Side-chain substitutions in a minibinder against a ParE-like toxin

A protein surface that mixes exposed strands, hydrophobic side chains and charged groups sets a binder two chemical tasks: covering the nonpolar atoms, and finding partners for the polar groups that lose their water in the process. The target here, a ParE-like toxin domain-containing protein from a type II bacterial toxin-antitoxin system, presented such a surface.

Target sequence: MVEISVQQMPAFKKAYKKLPRSHQLLVNNAIKAIIEHPQLGEEKKGDLSGIYVYKFKVNHQEFLLAYEWCEVQRLLLALGVHENFYRDLKRQINR

Starting sequence of the 93-residue minibinder: MFPFFRRGFPPIRWRTRFKGLELVFESGRDEARLYIDREGREEVYRFNLRRRTNTIILPPFPREQRRFILRWLKRRVYMLEERGITVTIRFRQ

All structures and binding effects described here were computed, and would need to be confirmed by experiment.

In the starting model, the binder's first strand lay against the target segment from Glu68 to Leu75, while its first helix reached target residues including Met9, Pro10, Asp47 and Glu68. Each candidate was made from the baseline, the best design up to that point, and compared with it. Throughout, substituted residues belong to the binder and the partners they touch belong to the target.

The first candidate carried Arg13→Tyr, at a strand position that only grazed target Cys70. It was predicted to destabilize the complex greatly. The tyrosine kept the same marginal contact, while binder Lys74 gained a hydrogen bond to the backbone of target Arg95 and binder Glu82 a salt bridge with target Lys13. These contacts did not explain the loss.

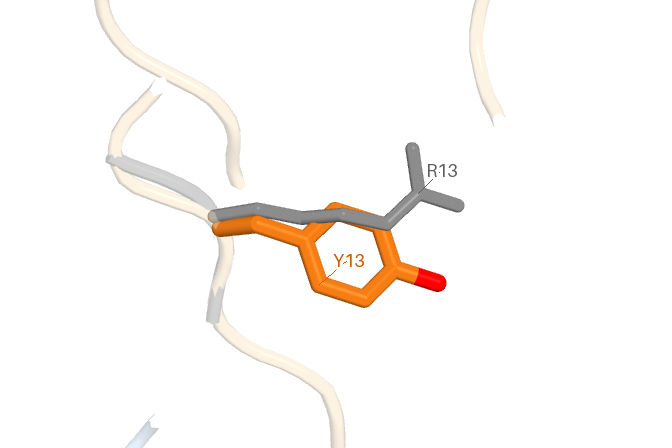
Arg13→Tyr, with the old side chain gray and the new one orange; target residues, blue in close-ups, are too distant to appear here. The close-ups each come from a single predicted structure, whose polar contacts are dashed; some don't hold up in repeat predictions, and the text doesn't count them.

Tyr78→Lys replaced a helix residue that rested on target Met9 and Pro10. The modelled interface deteriorated sharply. Lysine still reached Met9 but not Pro10, and a new hydrogen bond from binder Arg67 to target Asn94 did not compensate. A flexible, charged chain probably covered this nonpolar patch less well than a flat ring.

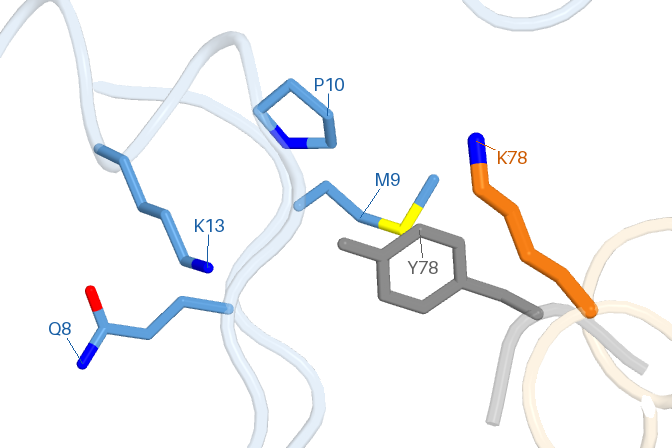
Tyr78→Lys beside target Gln8, Met9, Pro10 and Lys13.

The next candidate combined Phe68→His, Arg76→Met and Tyr78→Glu in the helix. The original residues had, respectively, lain against target Ser49, formed a salt bridge with Glu68, and covered Met9 and Pro10. This was a far poorer predicted binder, and it could not be placed reliably on the target. Losing an ion pair and putting a carboxylate beside a nonpolar patch were both plausible causes.

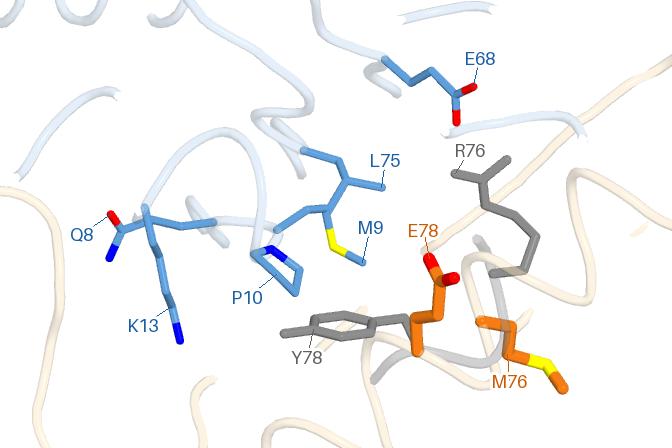
Tyr78→Glu and Arg76→Met, with target residues including Met9, Pro10 and Glu68.

Trp14→Met, Thr16→Pro and Tyr78→Gln altered strand and helix together. Trp14 had spread across target Glu68, Trp69, Cys70, Gln73 and Leu75, hydrogen bonding to Gln73; Thr16 had no consistent partner, and Tyr78 lay on Met9 and Pro10. The combination was predicted to impair binding severely, and no dependable arrangement emerged. Two large rings were gone, and proline, lacking a backbone NH, may also have disturbed the strand.

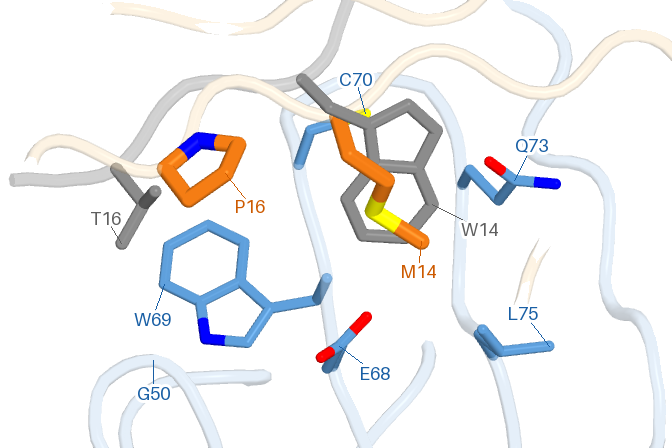
Trp14→Met and Thr16→Pro near target Gly50, Glu68, Trp69, Cys70, Gln73 and Leu75.

Phe18→Arg, in the strand, came with Arg75→Lys and Met79→Ile in the helix. Phe18 had brushed target Gly46 and Ser49, Arg75 had formed a salt bridge with Glu68, and Met79 had leaned on Gln7. The set was predicted to destabilize the complex greatly. Its geometry was too uncertain to trace the loss to any one substitution.

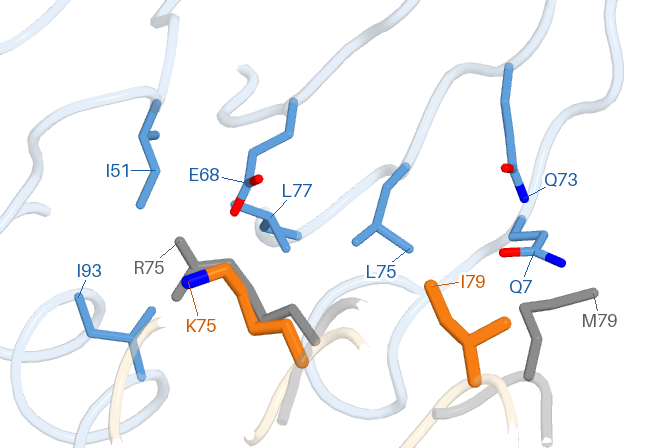
Arg75→Lys and Met79→Ile, with target residues including Gln7, Glu68 and Leu75.

Another candidate joined Arg13→Leu, at the fringe of target Cys70, to Arg76→Met and Tyr78→Glu, whose original residues touched Glu68 and the Met9–Pro10 patch. It was a much poorer predicted binder, with no well-defined placement. The two helix substitutions had now appeared together in two large losses, which cast suspicion on them without separating their effects.

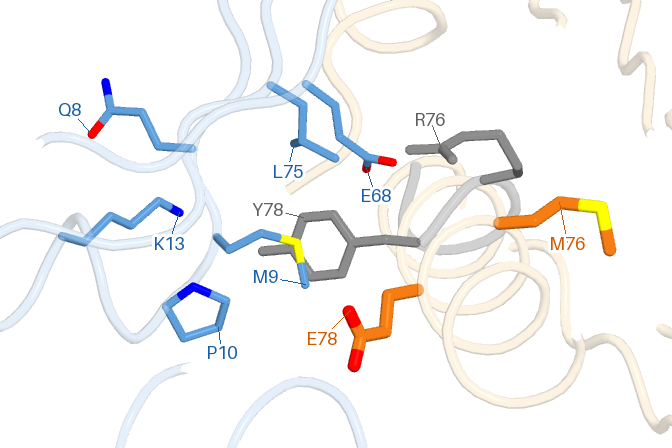
Tyr78→Glu and Arg76→Met, overlaid on the earlier design's pose, near target residues including Met9, Pro10 and Glu68.

Trp14→Phe, Arg29→Glu and Tyr78→Leu changed the ring on the target's Glu68–Leu75 segment, a loop residue without a regular partner, and the ring on Met9 and Pro10. The modelled interface deteriorated greatly. The binder shifted, phenylalanine lacked the Gln73 hydrogen bond and the Leu75 contact, and leucine met Leu75 instead of Met9 and Pro10. Keeping these two positions hydrophobic was apparently not enough in this combination.

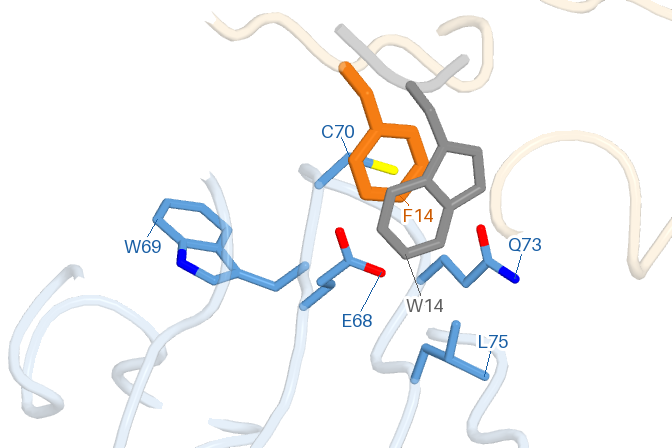
Trp14→Phe with target Glu68, Trp69, Cys70, Gln73 and Leu75.

Met79→Asn changed the helix residue that leaned on target Gln7. Predicted binding was essentially unchanged, so the starting design remained the baseline. Asparagine hydrogen bonded to Gln7, while binder Trp14 lost touch with target Leu75. A polar contact seemed able to stand in for packing against this glutamine.

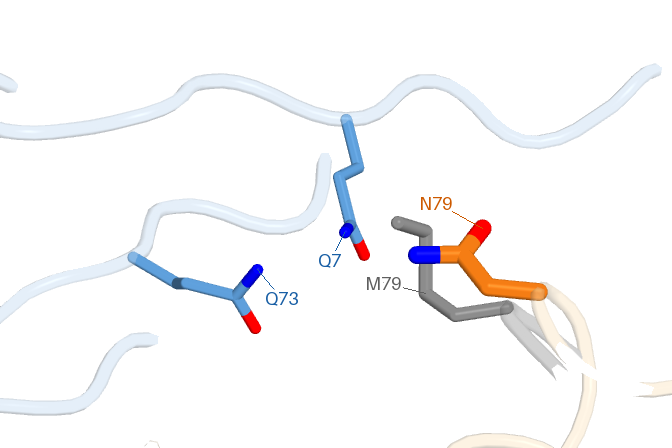
Met79→Asn beside target Gln7 and Gln73.

Ile12→Ala shortened a strand residue that touched target Val72 and Gln73. This substitution was predicted to stabilize the complex, and it was carried forward in a new baseline. Alanine retained only Gln73, and binder Trp14 lost target Leu75, but Phe2 in the binder's N-terminal loop now settled on target Val6, Gln8 and Phe12. The benefit may therefore have been indirect, with a smaller side chain letting the binder seat itself differently.

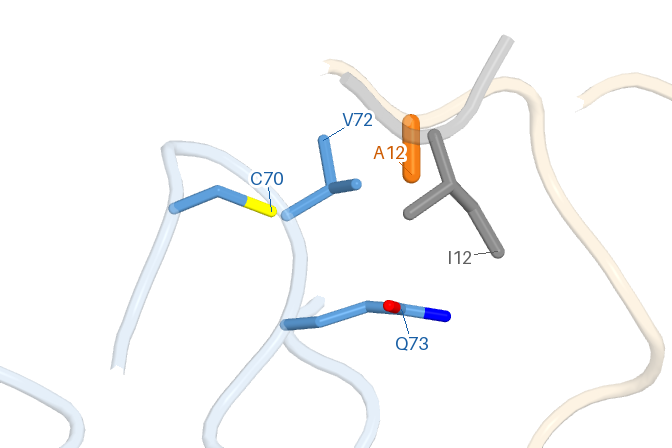
Ile12→Ala near target Cys70, Val72 and Gln73.

Arg71→Lys, Lys74→Met and Arg76→Pro were then made in the helix. In the new baseline, Arg71 touched target Ile93 and hydrogen bonded to Asn94 and the Asp47 backbone, Lys74 bonded to the Arg95 backbone, and Arg76 paired with Glu68. Together they were predicted to impair binding severely. No reliable complex was obtained; proline may have distorted the helix, compounding the loss of polar contacts.

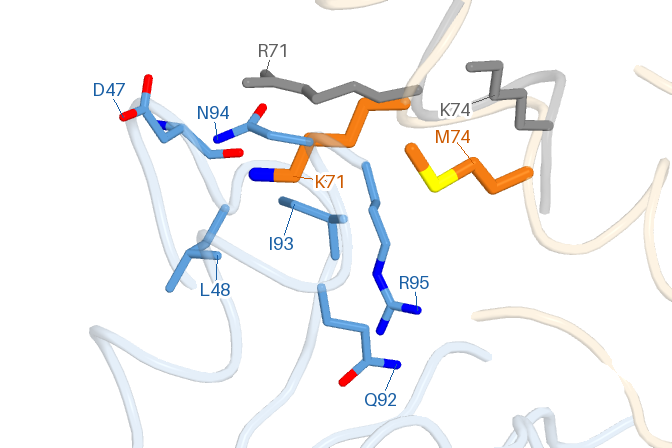
Arg71→Lys and Lys74→Met, overlaid on the earlier design's pose, near target residues including Asp47, Asn94 and Arg95.

Pro11→Ala affected a loop residue that skimmed target Val72. The modelled interface was neither better nor worse, and proline was retained. Alanine skimmed the same residue, and the backbone of binder Arg7 gained a hydrogen bond to target Ser5. The rigid ring appeared dispensable here.

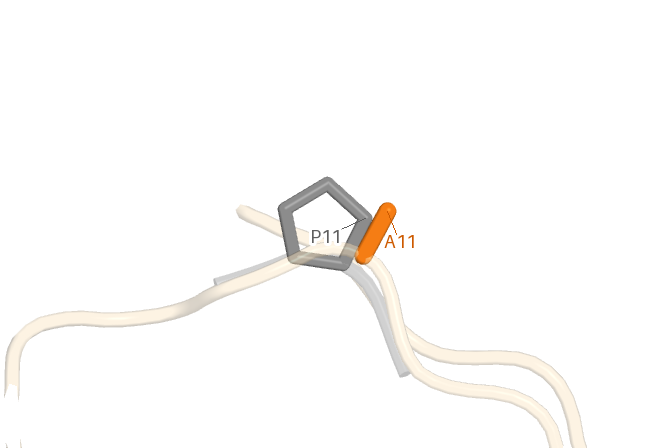
Pro11→Ala, with no target residue near enough to be drawn.

The following candidate carried Arg7→Tyr, Arg17→Phe and Arg75→Lys. Loop residue Arg7 had formed a salt bridge with target Glu3, strand residue Arg17 had grazed Ser49, and helix residue Arg75 had touched Leu75 and paired with Glu68. The result was a poorer predicted binder. Neither new ring found a lasting partner, and binder Arg71 lost its packing against target Asp47. Lysine preserved the contacts at position 75, so the missing Glu3 salt bridge was a plausible, though unisolated, cause.

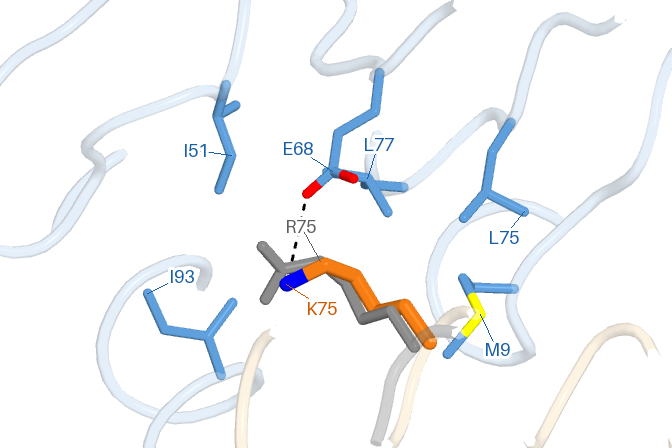
Arg75→Lys, with target residues including Glu68, Leu75 and Ile93.

Arg63→Glu reversed the charge of a helix residue with no persistent target contact. Predicted binding stayed about level, and the baseline stood. Glutamate likewise found no partner, which probably explained the tolerance, although binder Arg71 again lost its packing against target Asp47.

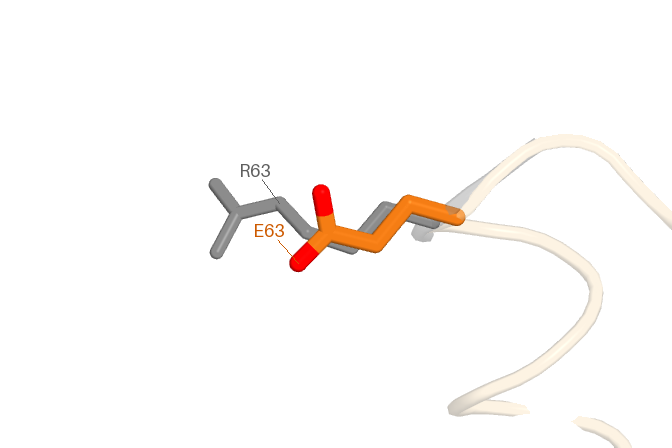
Arg63→Glu, with no target residue within drawing distance.

Ala12→Pro, Trp14→Phe and Tyr78→Gly were introduced together. Ala12 had touched target Gln73, and Trp14 had covered Glu68, Trp69, Cys70 and Gln73. In this baseline, Tyr78 hydrogen bonded to the Gln8 backbone as well as covering Met9 and Pro10. The modelled interface deteriorated severely. Proline touched Val72 and Gln73, phenylalanine kept the packing without the Gln73 hydrogen bond, and glycine held nothing. The binder moved, gaining contacts with target Val2 and Ser49, while its Phe2 left target Val6, Gln8 and Phe12. The new contacts apparently could not replace the lost aromatic packing.

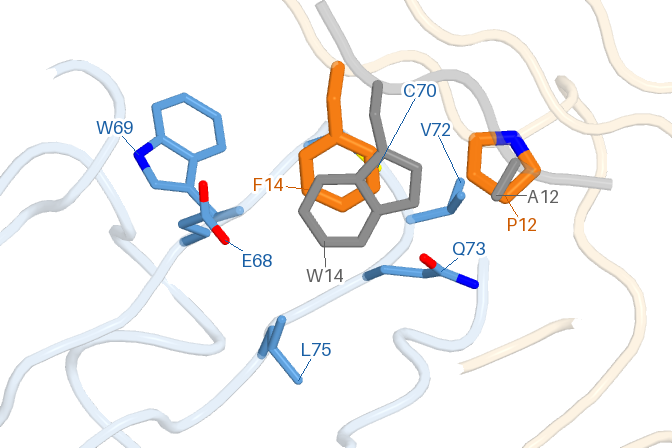
Trp14→Phe and Ala12→Pro, with target residues including Trp69, Val72 and Gln73.

Phe4→Tyr and Arg7→Lys, in the N-terminal loop, accompanied Tyr78→Ile. Phe4 had nestled among target Val6, Asn28, Ile31, Lys32 and Ile35, Arg7 had paired with Glu3, and Tyr78 had engaged Gln8 through Pro10. The candidate was predicted to destabilize the complex greatly. Both new loop residues disengaged, isoleucine reached only Met9, and binder Phe2 lost target Gln8, Phe12 and Leu76. A hydroxyl may have been hard to accommodate in the largely nonpolar site of Phe4.

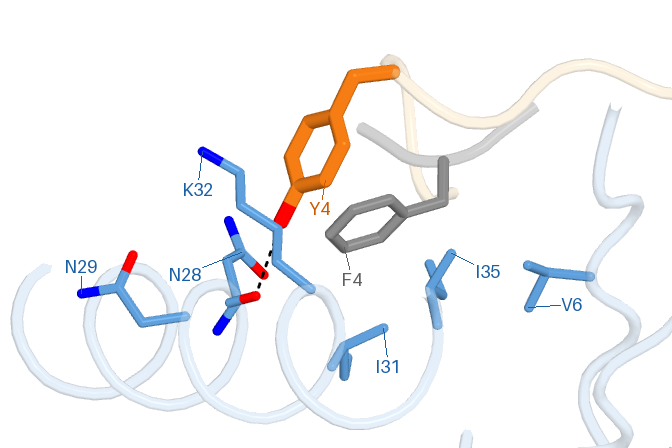
Phe4→Tyr, with target residues including Val6, Asn28, Ile31 and Ile35.

Tyr78→Ile was then made alone, removing the ring from target Gln8, Met9 and Pro10. It was predicted to impair binding, though less drastically than the preceding combination, suggesting that the loop substitutions had added harm. Isoleucine kept only Met9. Binder Trp14 also lost its hydrogen bond to target Gln73, and binder Arg67 and Arg71 lost polar contacts with target Asp47. The short, branched chain probably lacked the reach of tyrosine, and it had no hydroxyl to offer.

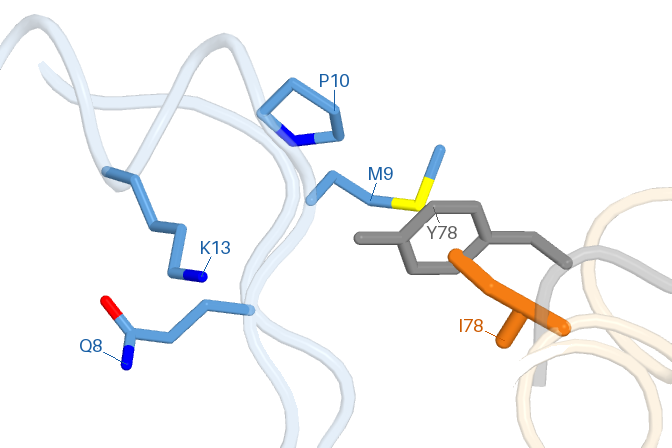
Tyr78→Ile beside target Gln8, Met9, Pro10 and Lys13.

Phe4→Leu, Phe18→Thr and Trp72→Phe reduced three aromatic residues in size. Phe4 had occupied the site around target Ile31, whereas Phe18 in the strand and Trp72 in the helix only brushed Gly46 and Glu68, respectively. This was a far poorer predicted binder. Leucine merely grazed Ile4 and Val6, threonine grazed Ser49, and the new phenylalanine had no regular partner. Binder Phe2 lost target Gln8, Phe12 and Tyr16, hinting that a well-seated ring at position 4 helped hold the whole loop.

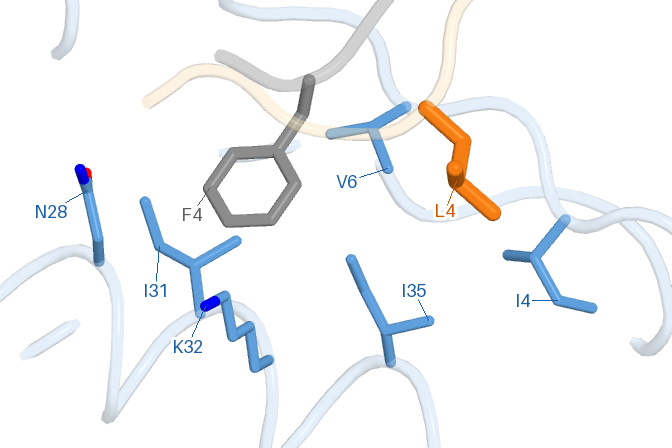
Phe4→Leu near target Ile4, Val6, Asn28, Ile31, Lys32 and Ile35.

Thr16→Val, in the strand, was combined with Arg71→Gly and Glu82→Gln in the helix. Thr16 and Glu82 had lightly touched target Gly50 and Gln7, respectively, while Arg71 had engaged Asp47, Ile93 and Asn94. The modelled interface improved, and all three substitutions entered the baseline. Valine lay against Ser49, glycine barely reached Ile93, and glutamine stayed at the edge of Gln7. Binder Phe18 settled on target Gly46, and binder Arg67 traded its salt bridge with target Asp47 for packing on Asn94. Closer seating of the strand on the target's Gly46–Ser49 loop may have outweighed the lost polar contacts, but no single substitution could be credited.

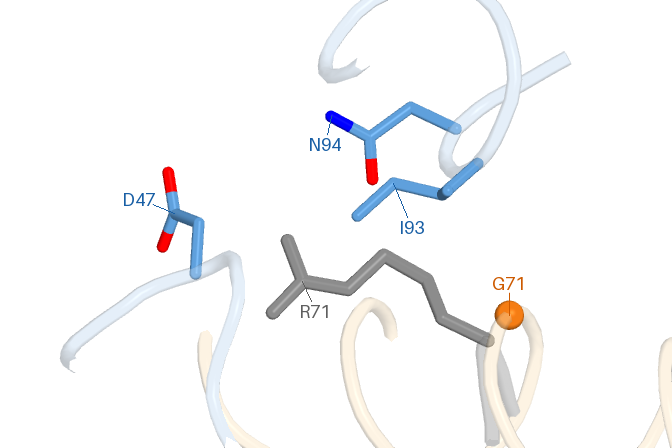
Arg71→Gly near target Asp47, Ile93 and Asn94.

Phe4→Trp enlarged the loop's ring among target Val6, Asn28, Ile31, Lys32 and Ile35. The candidate was an equivalent predicted binder and was not adopted. Tryptophan gave up Lys32 and Ile35, hydrogen bonded to Asn28, and extended to Gln8, Phe12, Tyr16 and Leu76. Meanwhile, binder Phe2 lost target Phe12 and Leu76, and binder Pro3 lost target Asn28. The larger ring seemed mainly to take over surface that its neighbours had already covered.

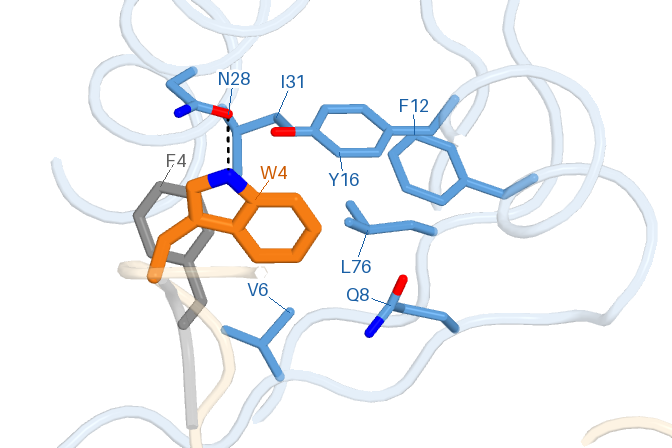
Phe4→Trp, with target residues including Phe12, Tyr16, Asn28 and Leu76.

The best design overall thus carried Ile12→Ala, Thr16→Val, Arg71→Gly and Glu82→Gln. It was a far better predicted binder than the starting design, and its interface was modelled with confidence.

Final sequence: MFPFFRRGFPPARWRVRFKGLELVFESGRDEARLYIDREGREEVYRFNLRRRTNTIILPPFPREQRRFILGWLKRRVYMLEQRGITVTIRFRQ

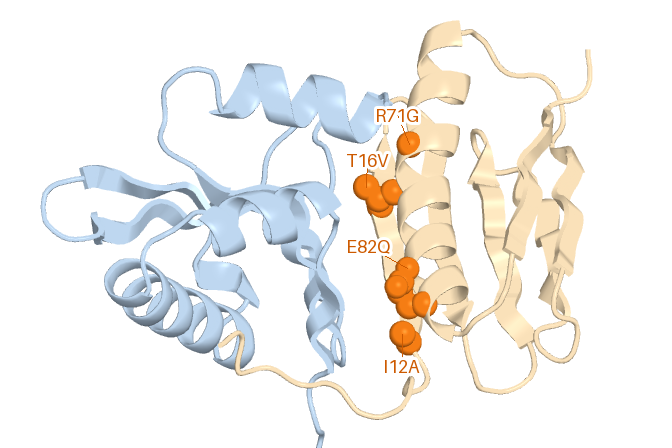
The whole final complex, with the target pale blue, the binder pale orange and the side chains that differ from the start as orange spheres.

Taken together, the predictions favored aromatic side chains on three parts of this target. Binder Phe2 and Phe4 covered the surface around target Val6, Phe12 and Ile31, with tryptophan an acceptable alternative at position 4. Binder Trp14 lay across target Glu68, Trp69, Cys70 and Gln73, although it was only ever replaced alongside other residues. Binder Tyr78 covered target Met9 and Pro10 and hydrogen bonded to the Gln8 backbone; its importance had the clearest support, from two single substitutions.

Around these rings, the favored design kept positive charges at binder positions 75 and 76 facing target Glu68, a small alanine at 12, and valine at 16 together with glycine at 71 and glutamine at 82. Position 79 accepted either methionine or asparagine against target Gln7. The predictions argued against nonaromatic residues at binder position 78 and tyrosine at 13. Less directly, through combined substitutions, they also disfavored smaller residues at 14, leucine or tyrosine at 4, removal of the charge at 76, and proline within the contacting strand or helix.